Scientist: The target is the protein-export protein SecB from Aestuariispira.

Target sequence: MAESENTNVEAGGEAGEQKVPFNILLQYLKDLSFENPQAPIVFTRERKTPQLDVKVDVTVQQLSDTDFEVNLHLNGEAKEDDDAIYLVEMVYGGVVRINDVPQEVLQPVLFVEIPRFLFPFARNIFAESVSNGGFPSVMLAPVDFLDLFRRRVAAAQAEAGENSEEEEATA

Starting binder sequence: MREISKEEAYEIIREFLVDELGESESEAEEFFSHLLRHGFVILPNPDIQKQLTVENGKFYLREIQ

Predicted starting complex, target first:
Amino acid sequence: MAESENTNVEAGGEAGEQKVPFNILLQYLKDLSFENPQAPIVFTRERKTPQLDVKVDVTVQQLSDTDFEVNLHLNGEAKEDDDAIYLVEMVYGGVVRINDVPQEVLQPVLFVEIPRFLFPFARNIFAESVSNGGFPSVMLAPVDFLDLFRRRVAAAQAEAGENSEEEEATA
Amino acid sequence: MREISKEEAYEIIREFLVDELGESESEAEEFFSHLLRHGFVILPNPDIQKQLTVENGKFYLREIQ
Repeated sequence: MAESENTNVEAGGEAGEQKVPFNILLQYLKDLSFENPQAPIVFTRERKTPQLDVKVDVTVQQLSDTDFEVNLHLNGEAKEDDDAIYLVEMVYGGVVRINDVPQEVLQPVLFVEIPRFLFPFARNIFAESVSNGGFPSVMLAPVDFLDLFRRRVAAAQAEAGENSEEEEATA
Repeated sequence: MREISKEEAYEIIREFLVDELGESESEAEEFFSHLLRHGFVILPNPDIQKQLTVENGKFYLREIQ
């Protein structure tokens, strides 16, 4: 199938596949902490929707030559007038199998594609935790994981420049 | 926090999901529907996060950071 690149036949000159095949082997809630520090008093006051600050991060652990754990971190802090109303700290994990790809392809898959796949599941657990805390349901849009990855790469390059001294304008 | 029109709220959601992230138009409609039903949507961003809310039939935008 993928082999008939000469599908000048019908393939219409399609370029080869651009996608990296991967296989999600497992998904699981790795950590969840919910804090409701002003309960029950917060529920006796007239309430407005709090300001909710959400931070998202991705970490990866290699398990074998082909298997990786990708962890999606969601942390939320809801505040009214600088007082913490609730806090959510969550890690949602997935194990993925990816065979025989170069690092420049592997890194975007692990830090962009897999987190995109995991995010809807993590978002639902986050929202459920908030609702179980007695607060209004919240829906999180996905973060731009490509942008997040680019920021991670930029930060790593800055650190390497400070440590290695090789380049032109190290600290 | 700033009061916005219903149309502006929809456009903020659509621009974020469709134009910036490449999601579908139906995804934007789903988020807007959630905003109408539950009154609380978060558009995460490392620099400036946007929070959309509905209170007493009025739409509000808050930018965080």

Colleague: All structures and binding outcomes here are computed, not measured.

Scientist: The first mutant is p.Phe31His, in the binder's second helix, where phenylalanine rests against the target's Met139, Leu140 and Ala141. What happens?

Colleague: It is predicted to bind more tightly and becomes the parent sequence. His31 keeps touching Met139 and Ala141 and hydrogen-bonds to the target's Arg123, while the binder's His34 gains a bond to the Met139 backbone. A ring with polar atoms probably suits this spot beside an arginine.

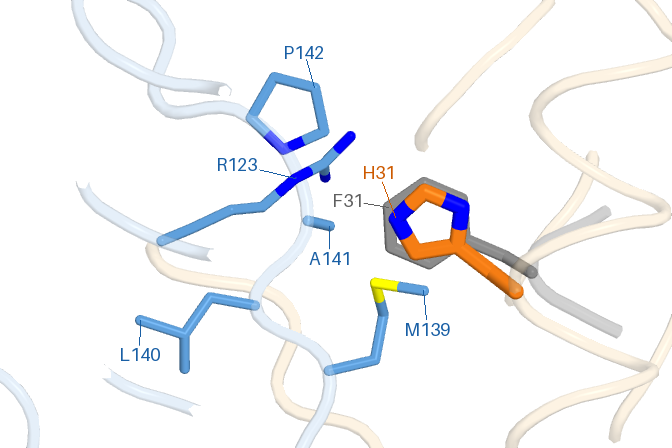
Close-up of p.Phe31His with target Arg123 and Met139 to Pro142, showing the old side chain in gray, the new in orange and target residues in blue. Each close-up shows one of several predicted models, with close polar atoms joined by dashes; the description keeps to bonds found in a majority of the models.

Scientist: What about p.Phe40Gly/p.Gln49Leu/p.Ile64Val, one in each binder strand? Phe40 contacts target Thr49, Leu52 and Val138 and pairs backbones with Met139. Gln49 hydrogen-bonds to the target backbone at Leu52 and Val54, and Ile64 touches target Gln51.

Colleague: That comes out far behind in the prediction, with no reliable placement of the binder. Glycine may loosen the strand, and leucine's side chain cannot hydrogen-bond, but the effects can't be separated.

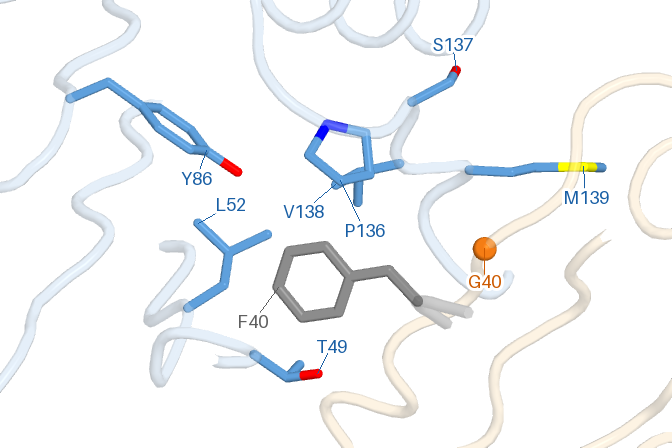
The p.Phe40Gly change, with target Thr49, Leu52 and Pro136 to Met139.

Scientist: And p.His34Phe, in the second helix? The histidine lies along target Ser137, Val138 and Met139, bonding to the backbone of Ser137 and Met139.

Colleague: Predicted binding is about the same, so the parent sequence stays. Phe34 covers the same residues without the hydrogen bonds; perhaps nonpolar packing compensates.

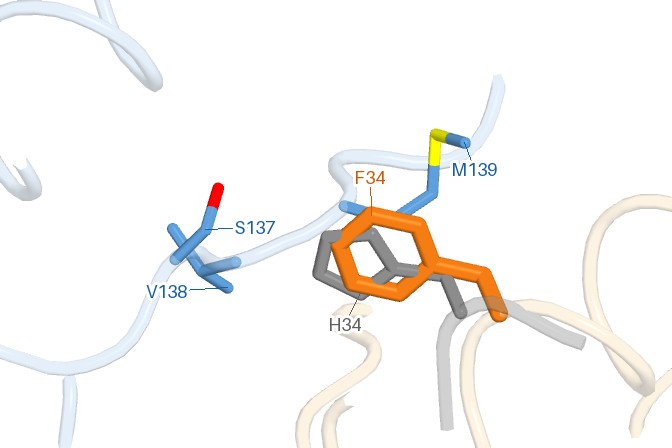
The p.His34Phe change, with target Ser137, Val138 and Met139.

Scientist: In the first helix, Leu21 meets target Pro142 and Asp144. How does p.Leu21Phe fare?

Colleague: It comes out roughly level in the prediction and isn't kept. The ring also reaches target Val143, apparently to no advantage.

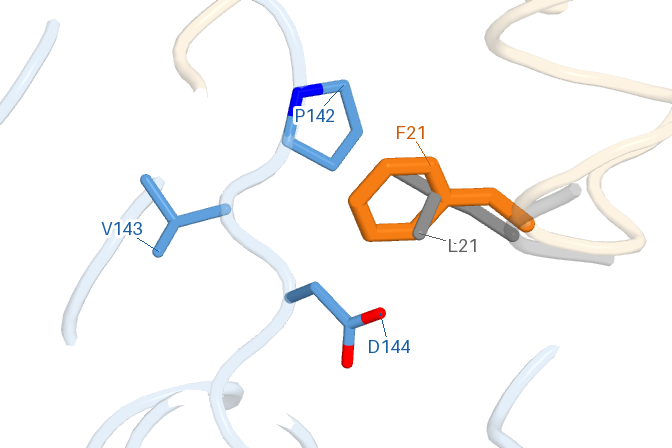
The p.Leu21Phe change, with target Pro142, Val143 and Asp144.

Scientist: Take p.Val41Trp/p.Gln49Ile/p.Arg62Thr, again in the strands. Val41 grazes target Met139, Gln49 bonds to the target's Leu52 and Val54 backbone, and Arg62 leans on target Gln51.

Colleague: This mutant is predicted to bind far worse, and its position on the target is uncertain. Position 49 again loses its amide, a possible cause, though the bulky tryptophan or shorter threonine could also be responsible.

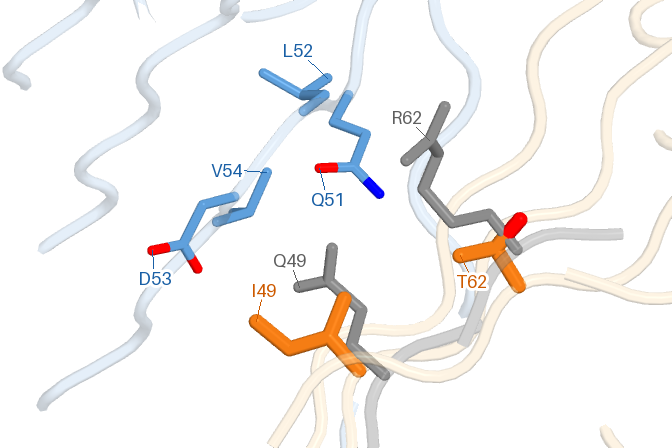
The p.Gln49Ile/p.Arg62Thr changes, with target Gln51 to Val54.

Scientist: What of p.Met1Arg/p.Phe16His? Met1 has no lasting contact with the target, and Phe16, in the first helix, touches target Ala141.

Colleague: The pair is predicted to stabilize the complex, and both enter the parent sequence. His16 hydrogen-bonds to the backbone of target Pro142, while Arg1 makes no persistent contact. Satisfying an exposed backbone group is a plausible explanation, but neither change is tested alone.

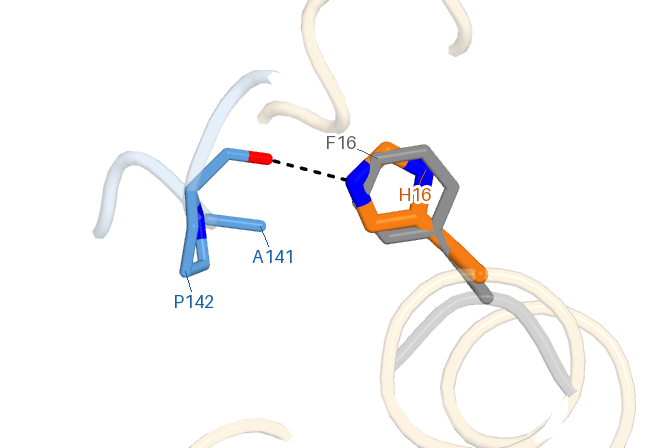
The p.Phe16His change, with target Ala141 and Pro142.

Scientist: How does p.Leu21Phe do on this parent sequence? Leucine still sits against target Pro142 and Asp144.

Colleague: Here it is predicted to bind more weakly. Phe21 again reaches target Val143, and binder Ile42 picks up target Val138, so the contacts don't explain the loss. The same change can fare differently in a different background.

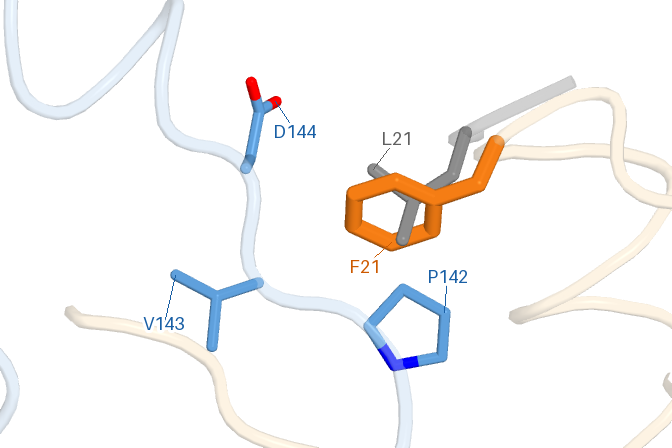
The p.Leu21Phe change, with target Pro142 to Asp144.

Scientist: Next is p.Pro44Phe/p.Glu55Pro. Pro44, in a binder loop, nestles against target Ala141 and Val143. Glu55, in the second strand, hydrogen-bonds to target Thr49.

Colleague: It is predicted to destabilize the complex greatly, and no trustworthy binding arrangement emerges. Phenylalanine may not fit where proline sits, and a proline within a strand can disrupt backbone pairing.

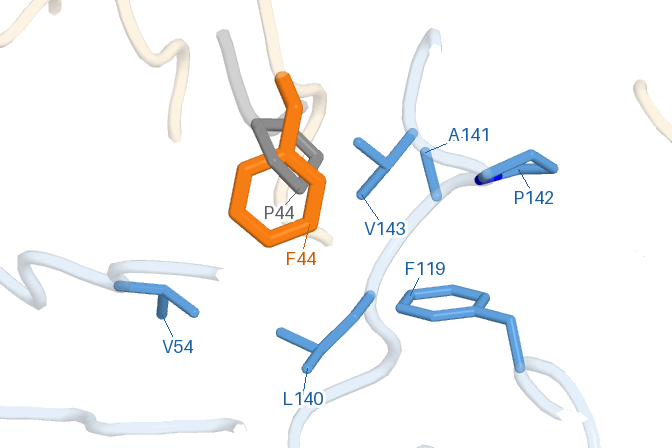
The p.Pro44Phe change, with target Val54, Phe119 and Leu140 to Val143.

Scientist: And p.Arg62His alone? This third-strand arginine touches and hydrogen-bonds to target Gln51.

Colleague: It comes out behind in the prediction. His62 keeps both interactions, and binder Glu23 gains contact with target Pro142, so the contacts offer no clear reason. Arginine's reach or charge may matter.

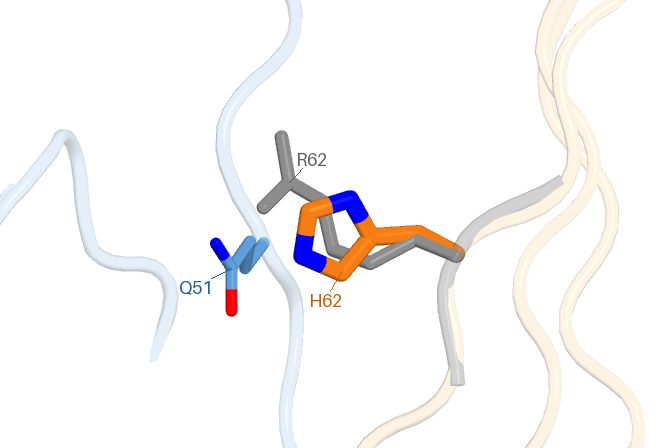
The p.Arg62His change, with target Gln51.

Scientist: Consider p.Glu11Arg/p.His34Phe/p.Phe40Gln. Glu11, in the first helix, has no regular target partner. His34 touches target Ser137 and Met139 and bonds to their backbone. Phe40 contacts target Thr49, Leu52 and Val138 and pairs with Met139.

Colleague: This mutant is predicted to bind far more tightly, and all three changes join the parent sequence. Phe34 spans target Ser137 to Met139. Gln40 gives up Leu52 but retains Thr49, Val138 and the backbone pairing, and Arg11 stays off the interface. Elsewhere, binder Glu23 meets target Pro142, the two chains' Gln51 residues touch, and binder His38 leaves target Ser137. Phe34 alone was neutral earlier, so the gain may come from the other changes or from the combination.

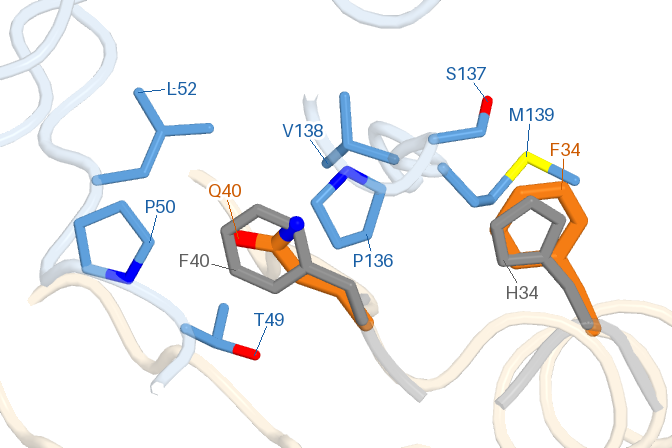
The p.His34Phe/p.Phe40Gln changes, with target Thr49, Pro50, Leu52 and Pro136 to Met139.

Scientist: What about p.Arg62Phe/p.Ile64Pro, in the third strand? Arg62 now bonds to the backbone of target Thr49 and touches target Gln51, while Ile64 lies against target Gln51 and Asp53.

Colleague: It is predicted to bind worse. Phe62 keeps the Gln51 contact without the hydrogen bond, and Pro64 only brushes Gln51. Those losses may outweigh a new bond from binder Gln40 to the target's Pro136 backbone.

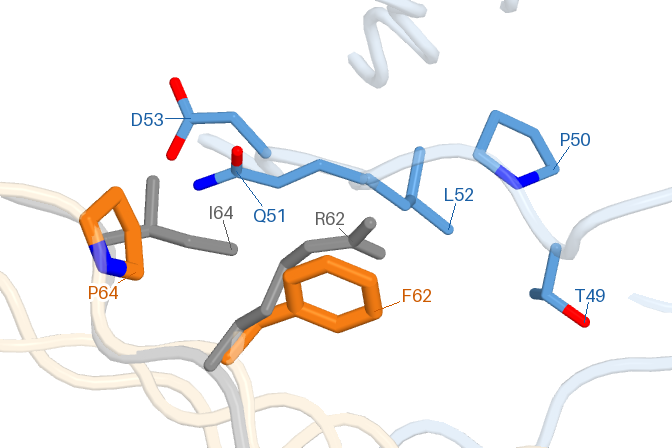
The p.Arg62Phe/p.Ile64Pro changes, with target Thr49 to Asp53.

Scientist: Then p.His31Tyr/p.Ser33Asp/p.Asp47Glu? His31 bonds to target Arg123 and contacts Met139, Ala141 and Pro142. Ser33, in the same helix, has no steady partner, and the loop residue Asp47 forms a salt bridge with target Arg151.

Colleague: Weaker binding is predicted. Tyr31 keeps the Arg123 bond and adds one to the target's Leu140 backbone, Glu47 preserves the salt bridge, and Asp33 stays clear of the target. However, target Pro142 loses binder residues 23 and 31, and binder Pro46 leaves target Leu148. The larger side chains may shift the fit.

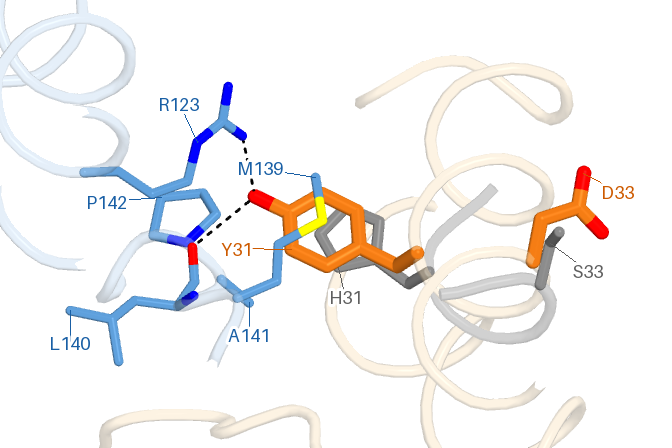
The p.His31Tyr/p.Ser33Asp changes, with target Arg123 and Met139 to Pro142.

Scientist: What does p.Pro44Ala do to the loop's contact with target Ala141 and Val143?

Colleague: This single change is predicted to destabilize the complex severely. Ala44 scarcely reaches Val143, and binder Pro46 loses target Leu148. Proline probably both fills the space and holds the loop's shape, which would fit the earlier Phe44 mutant too.

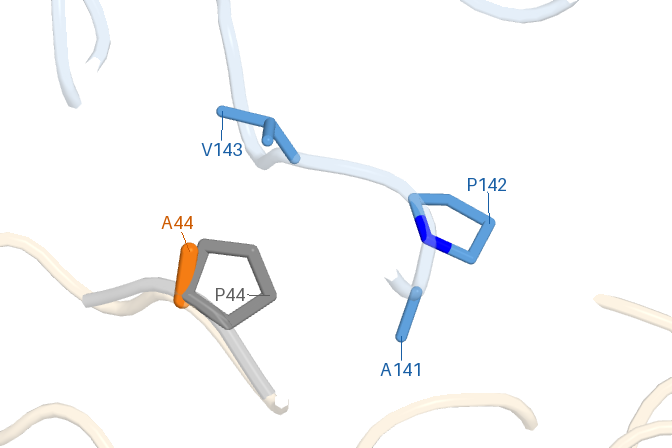
The p.Pro44Ala change, with target Ala141, Pro142 and Val143.

Scientist: How about p.Gln40Ile/p.Pro46Gly/p.Arg62Tyr? Gln40 touches target Thr49 and Val138 and pairs with Met139. Pro46, in the loop, rests on target Leu148 and Arg151. Arg62 engages the target's Thr49 backbone and Gln51.

Colleague: It comes out far behind in the prediction. Ile40 keeps its side-chain contacts but loses the backbone pairing, Gly46 hardly meets Arg151, and Tyr62 lacks the Thr49 bond. Any of these could contribute.

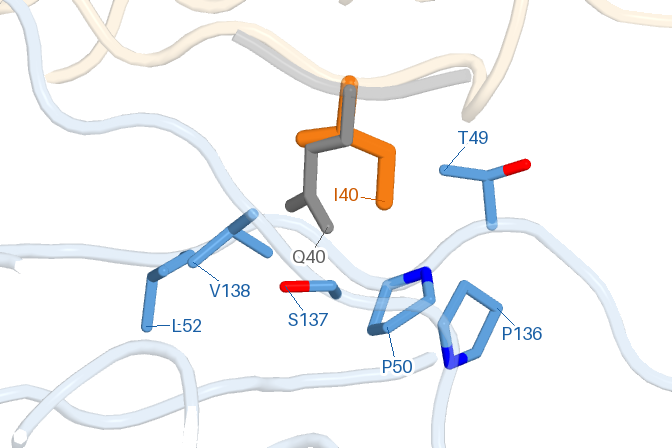
The p.Gln40Ile change, with target Thr49, Pro50, Leu52 and Pro136 to Val138.

Scientist: And p.His31Met/p.Glu55Lys? His31 bonds to target Arg123 beside Met139, Ala141 and Pro142, and Glu55 bonds to the target's Thr49 backbone.

Colleague: That pair is predicted to bind more weakly. Met31 retains Met139 and Ala141 but loses Arg123 and Pro142, while Lys55 switches to the backbone of target Arg47. Losing histidine's polar contact is a likely factor, though the charge reversal may also count.

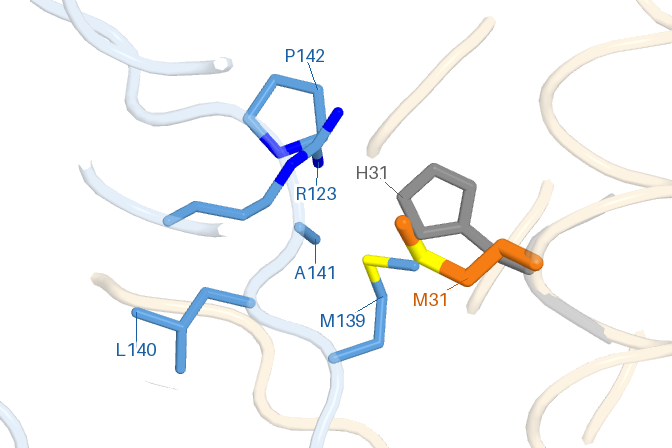
The p.His31Met change, with target Arg123 and Met139 to Pro142.

Scientist: Take p.Glu23Trp/p.Gln49Asn. Glu23, in a loop, touches target Pro142. Gln49 lies against target Val54 and bonds to its backbone.

Colleague: It is predicted to bind worse. Trp23 still touches Pro142, and Asn49 bonds to target Asp53 and the Val54 backbone but no longer packs against Val54. Contacts around the binder's second helix also rearrange, with His31 losing target Met139 and Ala141. Tryptophan's bulk or asparagine's shorter reach may be the cause.

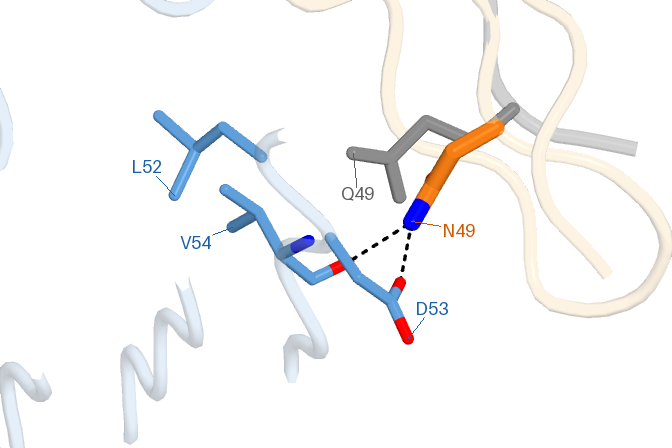
The p.Gln49Asn change, with target Leu52, Asp53 and Val54.

Scientist: What about p.Gln40Leu alone, where the first-strand glutamine meets target Thr49 and Val138 and pairs with Met139?

Colleague: It comes out behind in the prediction. Leu40 keeps all those contacts, so they don't explain it. The site may be partly exposed to water and prefer a polar side chain, which would agree with the phenylalanine and isoleucine mutants.

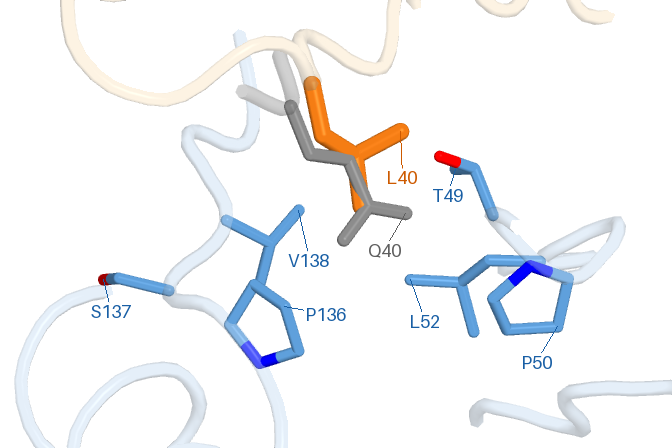
The p.Gln40Leu change, with target Thr49, Pro50, Leu52 and Pro136 to Val138.

Scientist: And p.His16Phe/p.His31Met/p.Thr53Ser? The histidines bond to the target's Pro142 backbone and Arg123, respectively, and Thr53, in the second strand, touches target Thr49.

Colleague: This is predicted to destabilize the complex. Phe16 returns to target Ala141, Met31 contacts Met139 and Ala141, and Ser53 keeps Thr49, while binder Pro46 loses target Leu148. The missing histidine hydrogen bonds are a plausible reason, although no change is isolated.

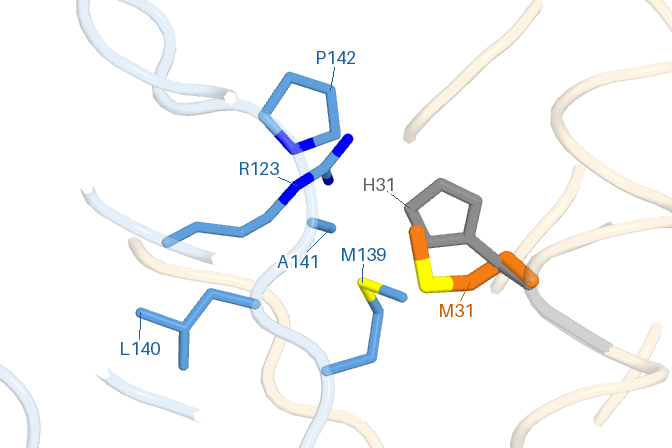
The p.His31Met change, with target Arg123, Met139, Leu140, Ala141 and Pro142.

Scientist: Which design is best overall?

Colleague: The one carrying p.Met1Arg/p.Glu11Arg/p.Phe16His/p.Phe31His/p.His34Phe/p.Phe40Gln. It is predicted to bind far better than the starting binder, with a confidently modelled interface.

Final binder sequence: RREISKEEAYRIIREHLVDELGESESEAEEHFSFLLRHGQVILPNPDIQKQLTVENGKFYLREIQ

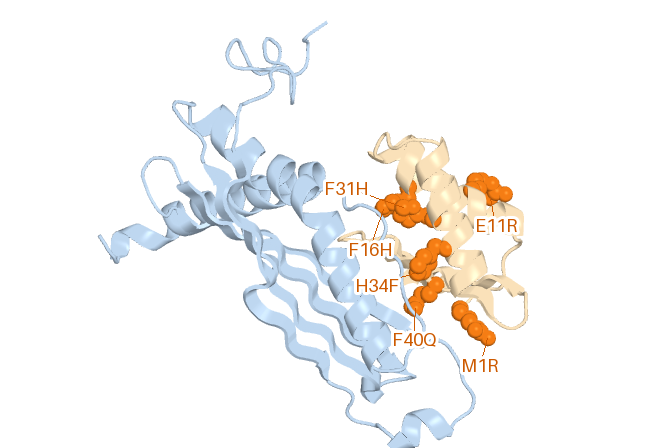
The whole final complex, with the target pale blue, the binder pale orange and side chains that differ from the start as orange spheres.

Scientist: So what does this target want from a binder?

Colleague: The predictions favor a strand that pairs with the target's Ser137 to Asp144 loop, through the backbones of binder Gln40 and Ile42, with Ile42 covering target Leu52, Val138 and Leu140. Around it, they favor histidine at binder position 31 for target Arg123, proline at 44 for target Ala141 and Val143, glutamine over leucine at 40, and leucine at 21 beside target Pro142. Histidine at 16 and phenylalanine at 34 belong to the best design, but their individual benefit is unproven.

Along the target's Thr49 to Val54 stretch, the favored binder offers hydrogen bonds from Gln49, Gln51, Glu55 and Arg62, plus packing from Thr53 and Ile64. At the target helix, binder Pro46 covers Leu148 and acidic Asp47 meets Arg151. Of these, only Arg62 is tested alone.

The predictions argue against replacing binder Pro44 and, less directly, against putting glycine or proline in the strands or removing the amide at binder position 49. They also discourage adding hydrophobic bulk merely to gain contact, since this surface appears to reward close fit and well-placed polar groups.